# Designing a minibinder for a YdeI/OmpD-associated protein

A phenylalanine, set beside a tyrosine on a helix, stands out at this arginine-rich site on a bacterial protein described as bacteriocin-protection, YdeI or OmpD-associated. Every structure and binding effect described here was computed, and none was measured.

Target sequence: MTSRRFATAAAAAPRGHVLIPVPFDPDGVWGVKPRHHVRGTVNGMPVRGVVQRGDDAFGFTLGPAWLRGCGLGVGDAVTVEIEPEGPQRGDLADDVAAALDASPAAAAFFDSLAQFYRRAYLRWIDATKRRPEQRPQRIAEMIRLLEAGHKERPPTG

Starting design: MEFEEIEFIISEDEVEKVVDKIAKKLGLELAAEYLSGNDYTFILMSDDGDSFVEIIVRKEKDGAIFKARSPKELGVIDKLKEVVKL

Predicted starting complex, target first:
């Protein structure tokens, strides 16, 4: 999906955090997802976060560690550019995408995960070059695990 | 890949200091932080994205439960144990 660039003003948040308001519903821009993991920049400085519904609008927070590096304060105008982070379902191999499309619960949970959990499943599925017959079995197992709410494959021991 | 984890109790006001210390000592950046239900999550990640740790903090009456998770093959949890020294 495409990035979004916008201007907004930093707002107060608890515990020394700053809220960056997002002037759109991410479901409407990037598709319905339980959680919108994003990456991008605020005033040209790198950020990653999760766009969540706040009191009156959507936004993501920046914590004290990030703020120490930049001097951003409450009320400051900022330029934000953000996009979905990591593998998106529309960019996956056809067989993986079809399996997720066939299971709305697995798809929703997959979309809710941080990108490294999603990449770990995908890497495991794709690690079947020498044993191609295992790929459909791994896809089916991923779907089962996602339906059961597992962020990762359980230990085999 | 197989994940491993470590869990310990920490005072709530020390959480961000410990996260910062872990990030600095392990050469990781704070890649994200967010609230999900009662869990506050920090993600620390290397510049190339190949090393990472998920830190999940749950506020308790007398402190906070600090849980860190990462694939065993990355060795991040072993290094993290050295930083926090129980």
């Amino acid at each position: 999906m495409t990035s979004r660039r916008f201007a907004t003003a930093a707002a107060a948040a608890p515990r020394g955090h700053v809220l960056i308001p997002v002037p759109f519903d991410p479901d409407g821009v990037w598709g319905v997802k339980p959680r919108h993991h994003v990456r991008g920049t605020v005033n040209g400085m790198p950020v990653r976060g999760v766009v969540q519904r706040g009191d009156d609008a959507f936004g993501f927070t920046l914590g004290p560690a990030w703020l120490r590096g930049c001097g951003l304060g409450v009320g400051d105008a900022v330029t934000v550019e953000i996009e979905p982070e990591g593998p998106q379902r529309g960019d996956l191999a056809d067989d993986v995408a079809a399996a997720l499309d066939a299971s709305p619960a697995a798809a929703a949970f997959f979309d809710s995960l941080a990108q490294f959990y999603r990449r770990a499943y995908l890497r495991w599925i794709d690690a079947t070059k020498r044993r191609p017959e295992q790929r459909p079995q791994r896809i089916a197992e991923m779907i089962r695990l996602l339906e059961a709410g597992h962020k990762e494959r359980p230990p085999t021991g | 890949m197989e994940f491993e984890e470590i869990e310990f109790i920490i005072s709530e006001d020390e959480v961000e200091k410990v996260v910062d210390k872990i990030a600095k000592k392990l050469g990781l950046e704070l890649a994200a932080e967010y609230l999900s239900g009662n869990d506050y999550t920090f993600i620390l990640m290397s510049d190339d994205g190949d090393s990472f740790v998920e830190i999940i903090v749950r506020k308790e009456k007398d402190g906070a439960i600090f849980k860190a998770r990462s694939p065993k093959e990355l060795g991040v949890i072993d290094k993290l144990k050295e930083v926090v020294k129980l």

The 86-residue starting binder had no reliable docked position. All swaps were made in the binder, and each mutant was compared with the best design so far.

## F52H

F52H, in the binder's fourth strand, was predicted to diminish binding and was dropped. It made an aromatic position more polar, but neither version docked convincingly, so no contact could explain the result.

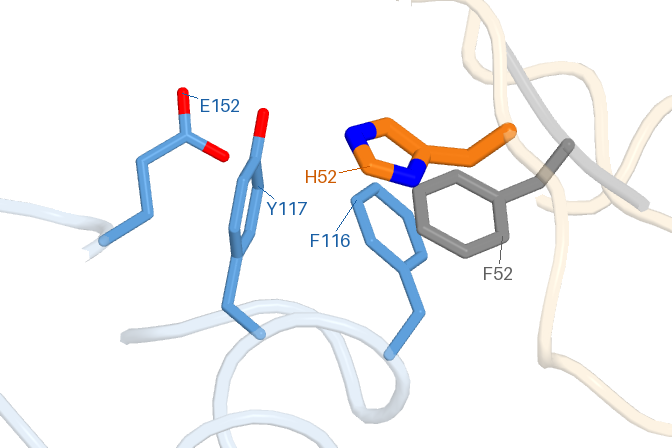
Binder swap F52H with target F116, Y117 and E152, showing the old side chain in gray, the new one in orange and target residues in blue. Throughout, dashed lines are the polar contacts of just the one model drawn; the discussion ignores those that don't recur across predictions.

## F52Y+R69N

For F52Y+R69N, predicted affinity was lower. The discarded pair added a hydroxyl in strand 4 and removed a positive charge from strand 5. Placement stayed uncertain, leaving the cause unknown.

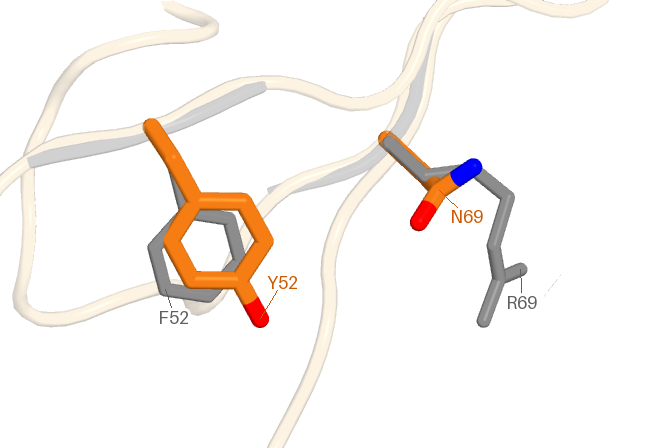
F52Y+R69N with the old binder overlaid on the new pose and no target residue close enough to draw.

## M1D+A31R

M1D+A31R was predicted to be damaging and was not kept. Charged side chains replaced nonpolar ones at the N-terminus and in strand 2, again without a trustworthy pose to interpret.

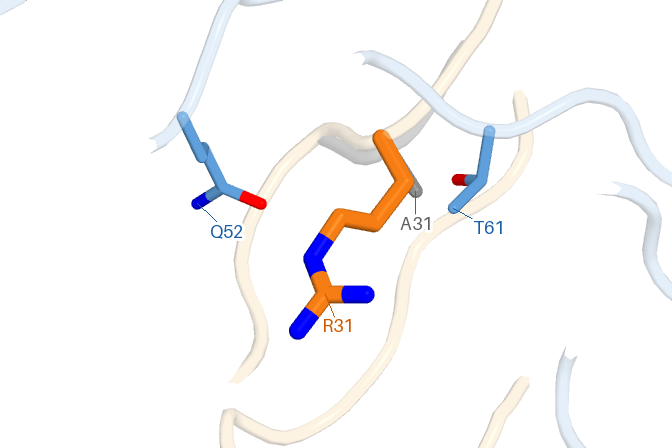
A31R near target Q52 and T61, with the old binder overlaid on the new pose.

## E33K

The charge reversal E33K, in strand 2, gave lower predicted affinity. Lysine might suit an arginine-rich surface poorly, but no dependable pose supported that idea. The starting design remained the best so far.

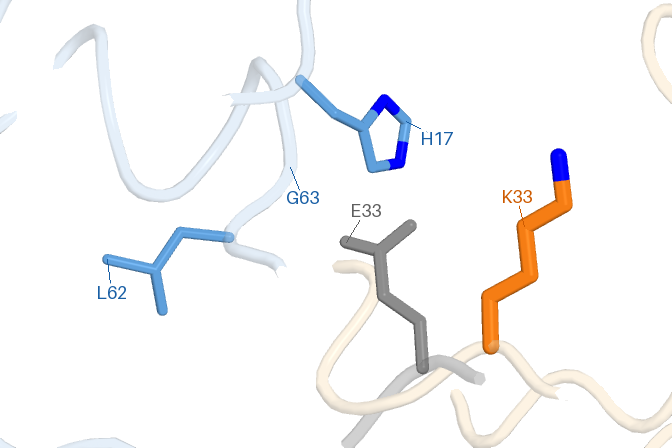
E33K with target H17, L62 and G63.

## E33Q+G49E

E33Q+G49E was predicted to boost binding greatly and became the best design so far. The binder now docked confidently. Q33 lay against target G63 and hydrogen-bonded to the backbone of target A65. In a binder loop, E49 formed salt bridges with target R39 and R48.

A neutral amide can donate a hydrogen bond, which glutamate normally cannot, while the new acid complemented the arginines. Either swap, or both, could have settled the pose.

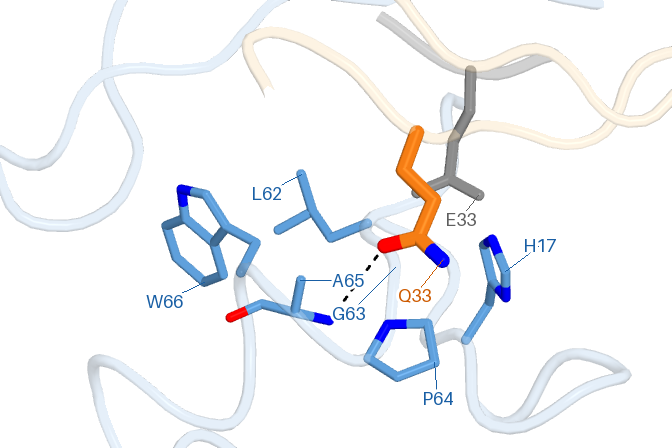
E33Q with target H17, L62, G63, P64, A65 and W66.

## Y34F+S36L

Y34F+S36L, both in strand 2, was predicted to diminish binding and was set aside. F34 kept the tyrosine's packing against target G49 and V50 and also reached target R48. L36 traded the serine's hydrogen bond to target Q52 for packing against target R35, V50 and Q52. Farther away, binder E54 stopped packing against target Y117, so a shift elsewhere may have outweighed the local gains.

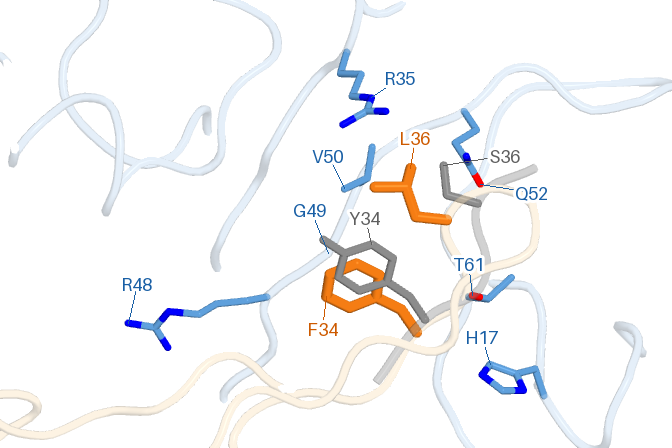
Y34F+S36L with target H17, R35, R48, G49, V50, Q52 and T61.

## M1G+P71F

M1G+P71F was predicted to be tolerated, with no clear gain, and was not adopted. M1 had only grazed target R123 and R153, whereas G1 made backbone hydrogen bonds with target R153 and P154. Binder E2 gained a salt bridge to target R123, and binder F3 a backbone hydrogen bond to target E152. In strand 5, F71 merely brushed target R123, where proline had made no lasting contact. Extra bonds at a potentially mobile terminus apparently counted for little.

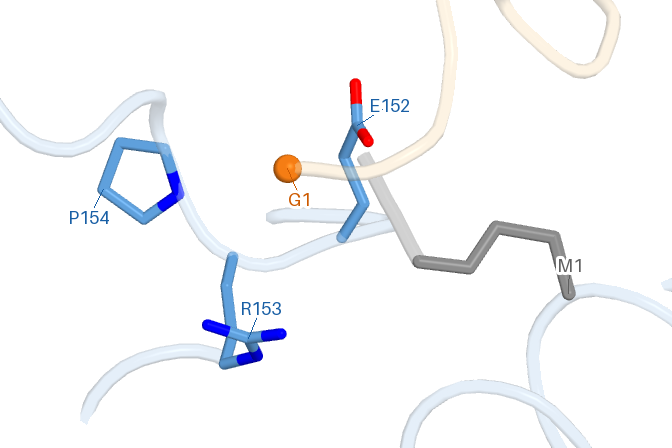
M1G near target E152, R153 and P154, with the old binder overlaid on the new pose.

## A31Q+E54F

A31Q+E54F was predicted to be severely damaging and was rejected. The confident pose disappeared. A31 had scarcely met target R48, but E54, in strand 4, had packed against target F116 and Y117, hydrogen-bonded to Y117 and formed a salt bridge with target K151. Phenylalanine cannot supply those polar interactions, making it the likelier cause, although A31Q may have contributed.

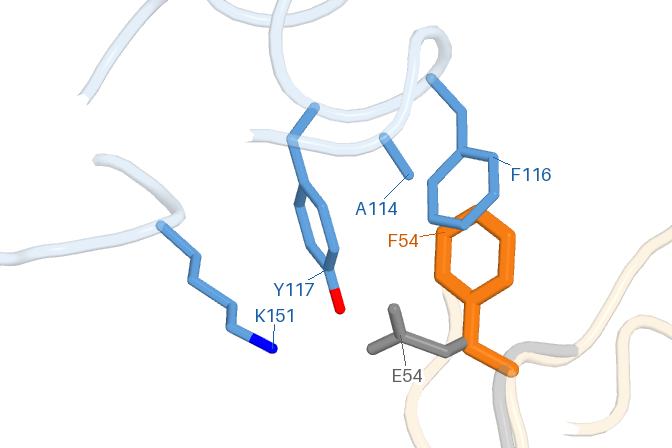
E54F near target A114, F116, Y117 and K151, with the mutant overlaid on the earlier pose.

## D13E

Predicted affinity was lower with D13E, which was not retained. Neither acid at this helix 1 position held a steady contact with the target, and neighboring binder E12 gained a backbone hydrogen bond to target R15. The contacts did not explain the decline.

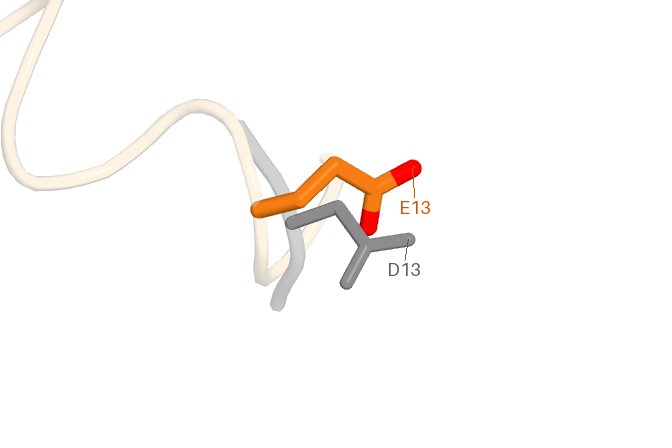
D13E, with no target residue close enough to draw.

## S36L+P71F

S36L+P71F was predicted to be advantageous and became the best design so far. Leucine again replaced the hydrogen bond to target Q52 with packing against target R35, V50 and Q52, while position 71 made no steady contact before or after. Binder Q33 gained a hydrogen bond to the backbone of target W66, and binder K59 settled against target R15.

Leucine plausibly suited the valine and the nonpolar stems of its neighbors. However, each swap had already appeared in a pair that brought no improvement, so neither could be credited alone.

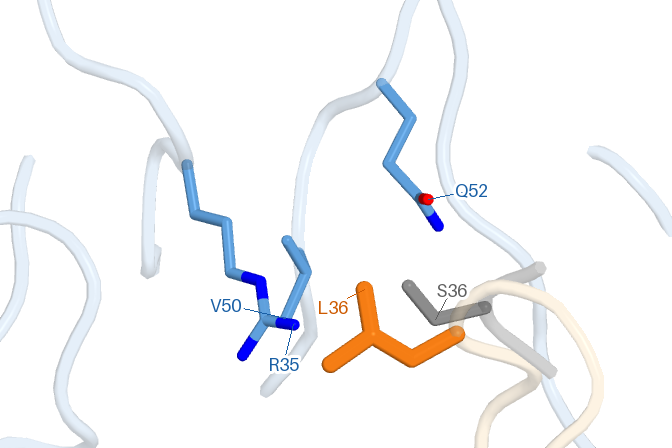
S36L with target R35, V50 and Q52.

## E16V+E54V

With E16V+E54V, predicted affinity was far lower, and the mutant was dropped. In helix 1, E16 had formed a salt bridge with target R68, while E54 had engaged target F116, Y117 and K151. Valine could replace neither charge, and reliable docking was lost. This second collapse involving E54 suggested that its carboxylate mattered.

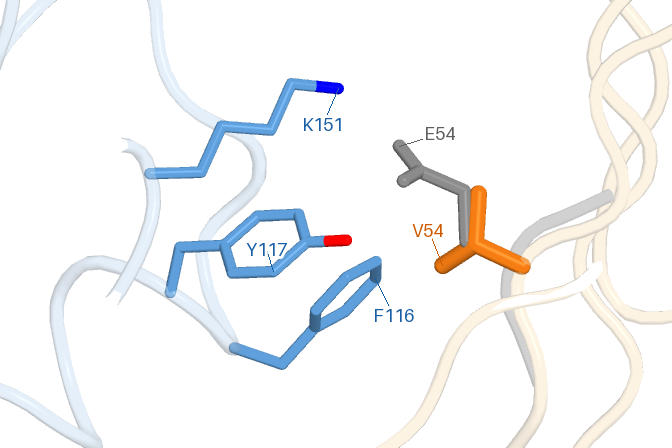
E54V near target F116, Y117 and K151, with the mutant overlaid on the earlier pose.

## E16L+F71H

E16L+F71H left predicted affinity about the same and was not carried forward. L16 gave up the salt bridge to target R68 and only skimmed target A65, but binder D20 paired with R68 instead. Position 71 still made no lasting contact. Binder E2 gained a hydrogen bond to the backbone of target T156, and binder K59 left target R15.

A nearby acid could apparently cover for E16, which pointed further toward E54 as the cause of the preceding collapse.

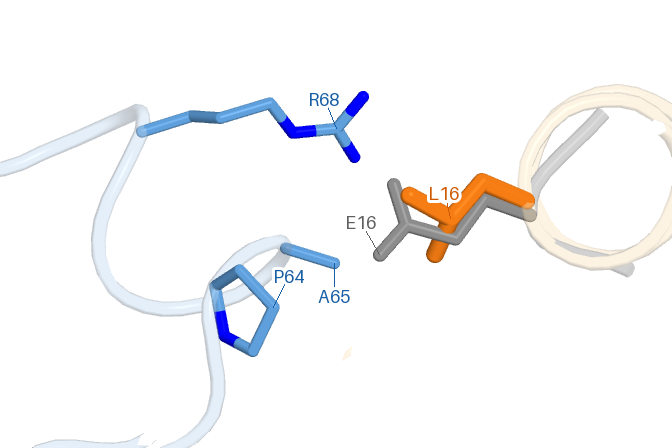
E16L with target P64, A65 and R68.

## A31D+L35F

A31D+L35F, in strand 2, was predicted to be damaging and was discarded. D31 turned a faint contact with target R48 into a salt bridge. L35 had packed against target P14 and H17, with backbone hydrogen bonds to target Q52 and T61. F35 packed against target R15 and H17 and lost the T61 bond.

Binder Y40 gained contact with target H17, but binder Q33 lost its backbone bond to target G63 and its packing against target A65. The salt bridge from binder E16 to target R68 also broke. The bulkier ring may have displaced the strand, though its effect was not isolated.

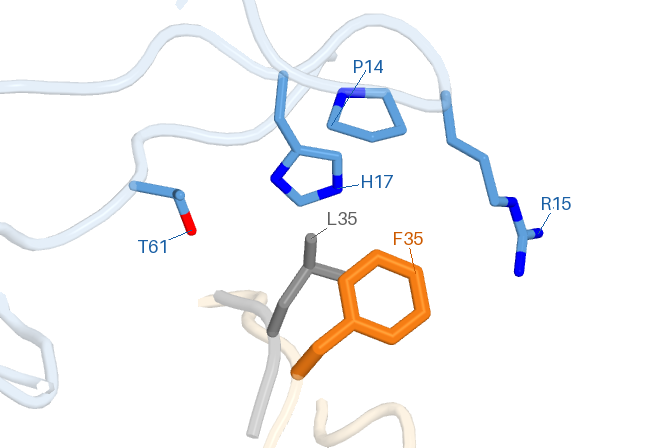
L35F with target P14, R15, H17 and T61.

## M45R+F52G

M45R+F52G was predicted to diminish binding sharply and was rejected. In strand 3, M45 had rested against target R48, where arginine now brought like charges together. F52 had packed against target F116, a contact glycine could not keep. Binder I43 also lost F116, and binder K59 lost target R15.

New packing of binder F3 against target F116 and binder A31 against target R48 did not compensate. Repulsion, lost hydrophobic contact and a glycine-weakened strand were all plausible causes.

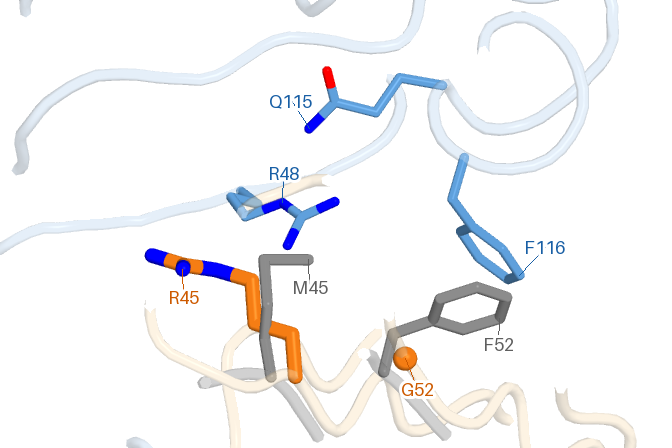
M45R+F52G with target R48, Q115 and F116.

## Y40D

Y40D, in strand 3, was predicted to boost binding and became the best design so far. Tyrosine had leaned against target R15, whereas aspartate hydrogen-bonded to target H17. Binder N38 gained a backbone hydrogen bond to target R15, and binder E16 packed against target A65. Binder Q33 and K59 lost their packing against target A65 and R15, respectively.

This gain belonged to a single swap. A short acid probably suited the histidine and arginine environment and let the adjacent binder loop approach.

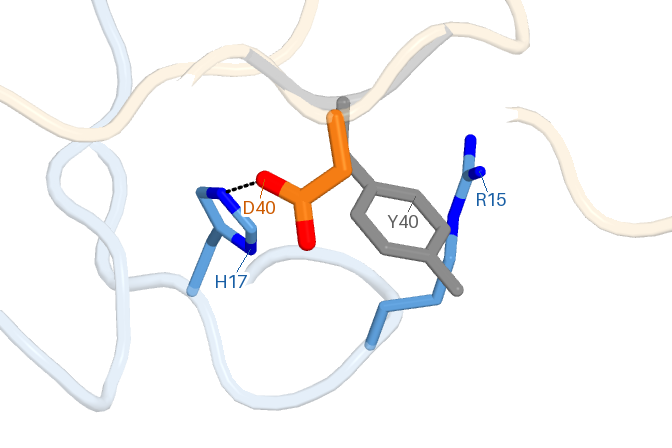
Y40D with target R15 and H17.

## E29W+Y34F

E29W+Y34F, in strand 2, was predicted to be tolerated without improvement and was not kept. Position 29 made no steady contact with either side chain. F34 lay against target G49 and V50 just as tyrosine had, suggesting that the hydroxyl was dispensable in this background.

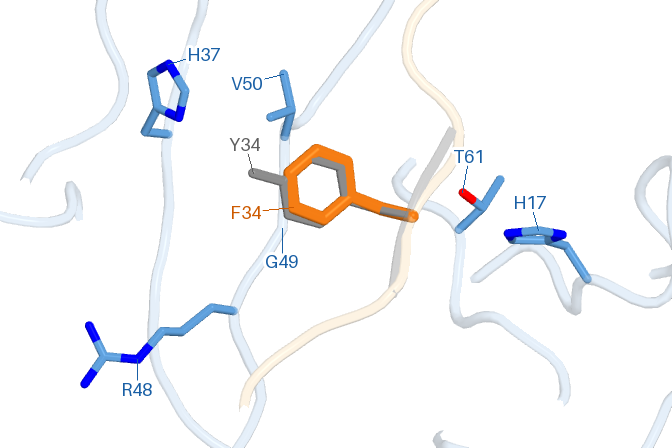
Y34F with target H17, H37, R48, G49, V50 and T61.

## Final design

The best design overall carried E33Q+S36L+Y40D+G49E+P71F. Its modelled interface was confident, and its predicted affinity was far higher than at the start.

Final sequence: MEFEEIEFIISEDEVEKVVDKIAKKLGLELAAQYLLGNDDTFILMSDDEDSFVEIIVRKEKDGAIFKARSFKELGVIDKLKEVVKL

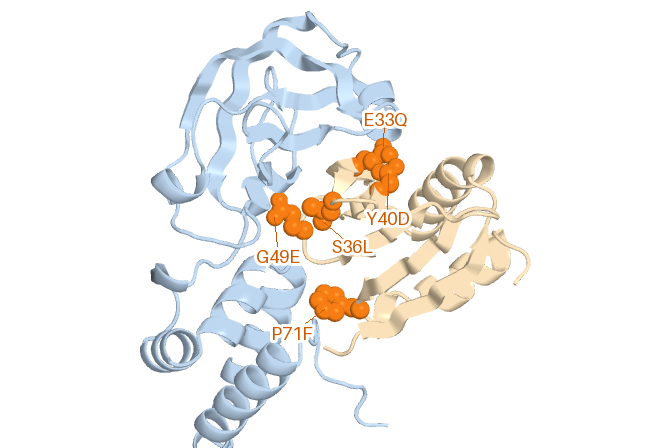
The final complex, with the target in pale blue, the binder in pale orange and side chains that differ from the start as orange spheres.

## What the target wants

The predictions favored a binder strand held by backbone hydrogen bonds, from Q33 to target G63 and from L35 to target Q52 and T61. Along it, they favored a neutral amide at 33, an aromatic ring at 34 and leucines at 35 and 36, facing target P14, H17 and V50.

Around target F116 and Y117, the models favored hydrophobic binder residues F3, I43 and F52, with E54 hydrogen-bonding to Y117. Binder R69 also engaged Y117 and paired with target E152. Elsewhere they favored acids: binder D40 by target H17, E49 by target R48, and E16 or D20 by target R68.

The predictions argued against nonpolar replacements for binder E54 and, less certainly, against a bulky ring at 35, glycine at 52 or positive charge beside target R48. An added salt bridge did not ensure a predicted gain when established contacts were lost with it.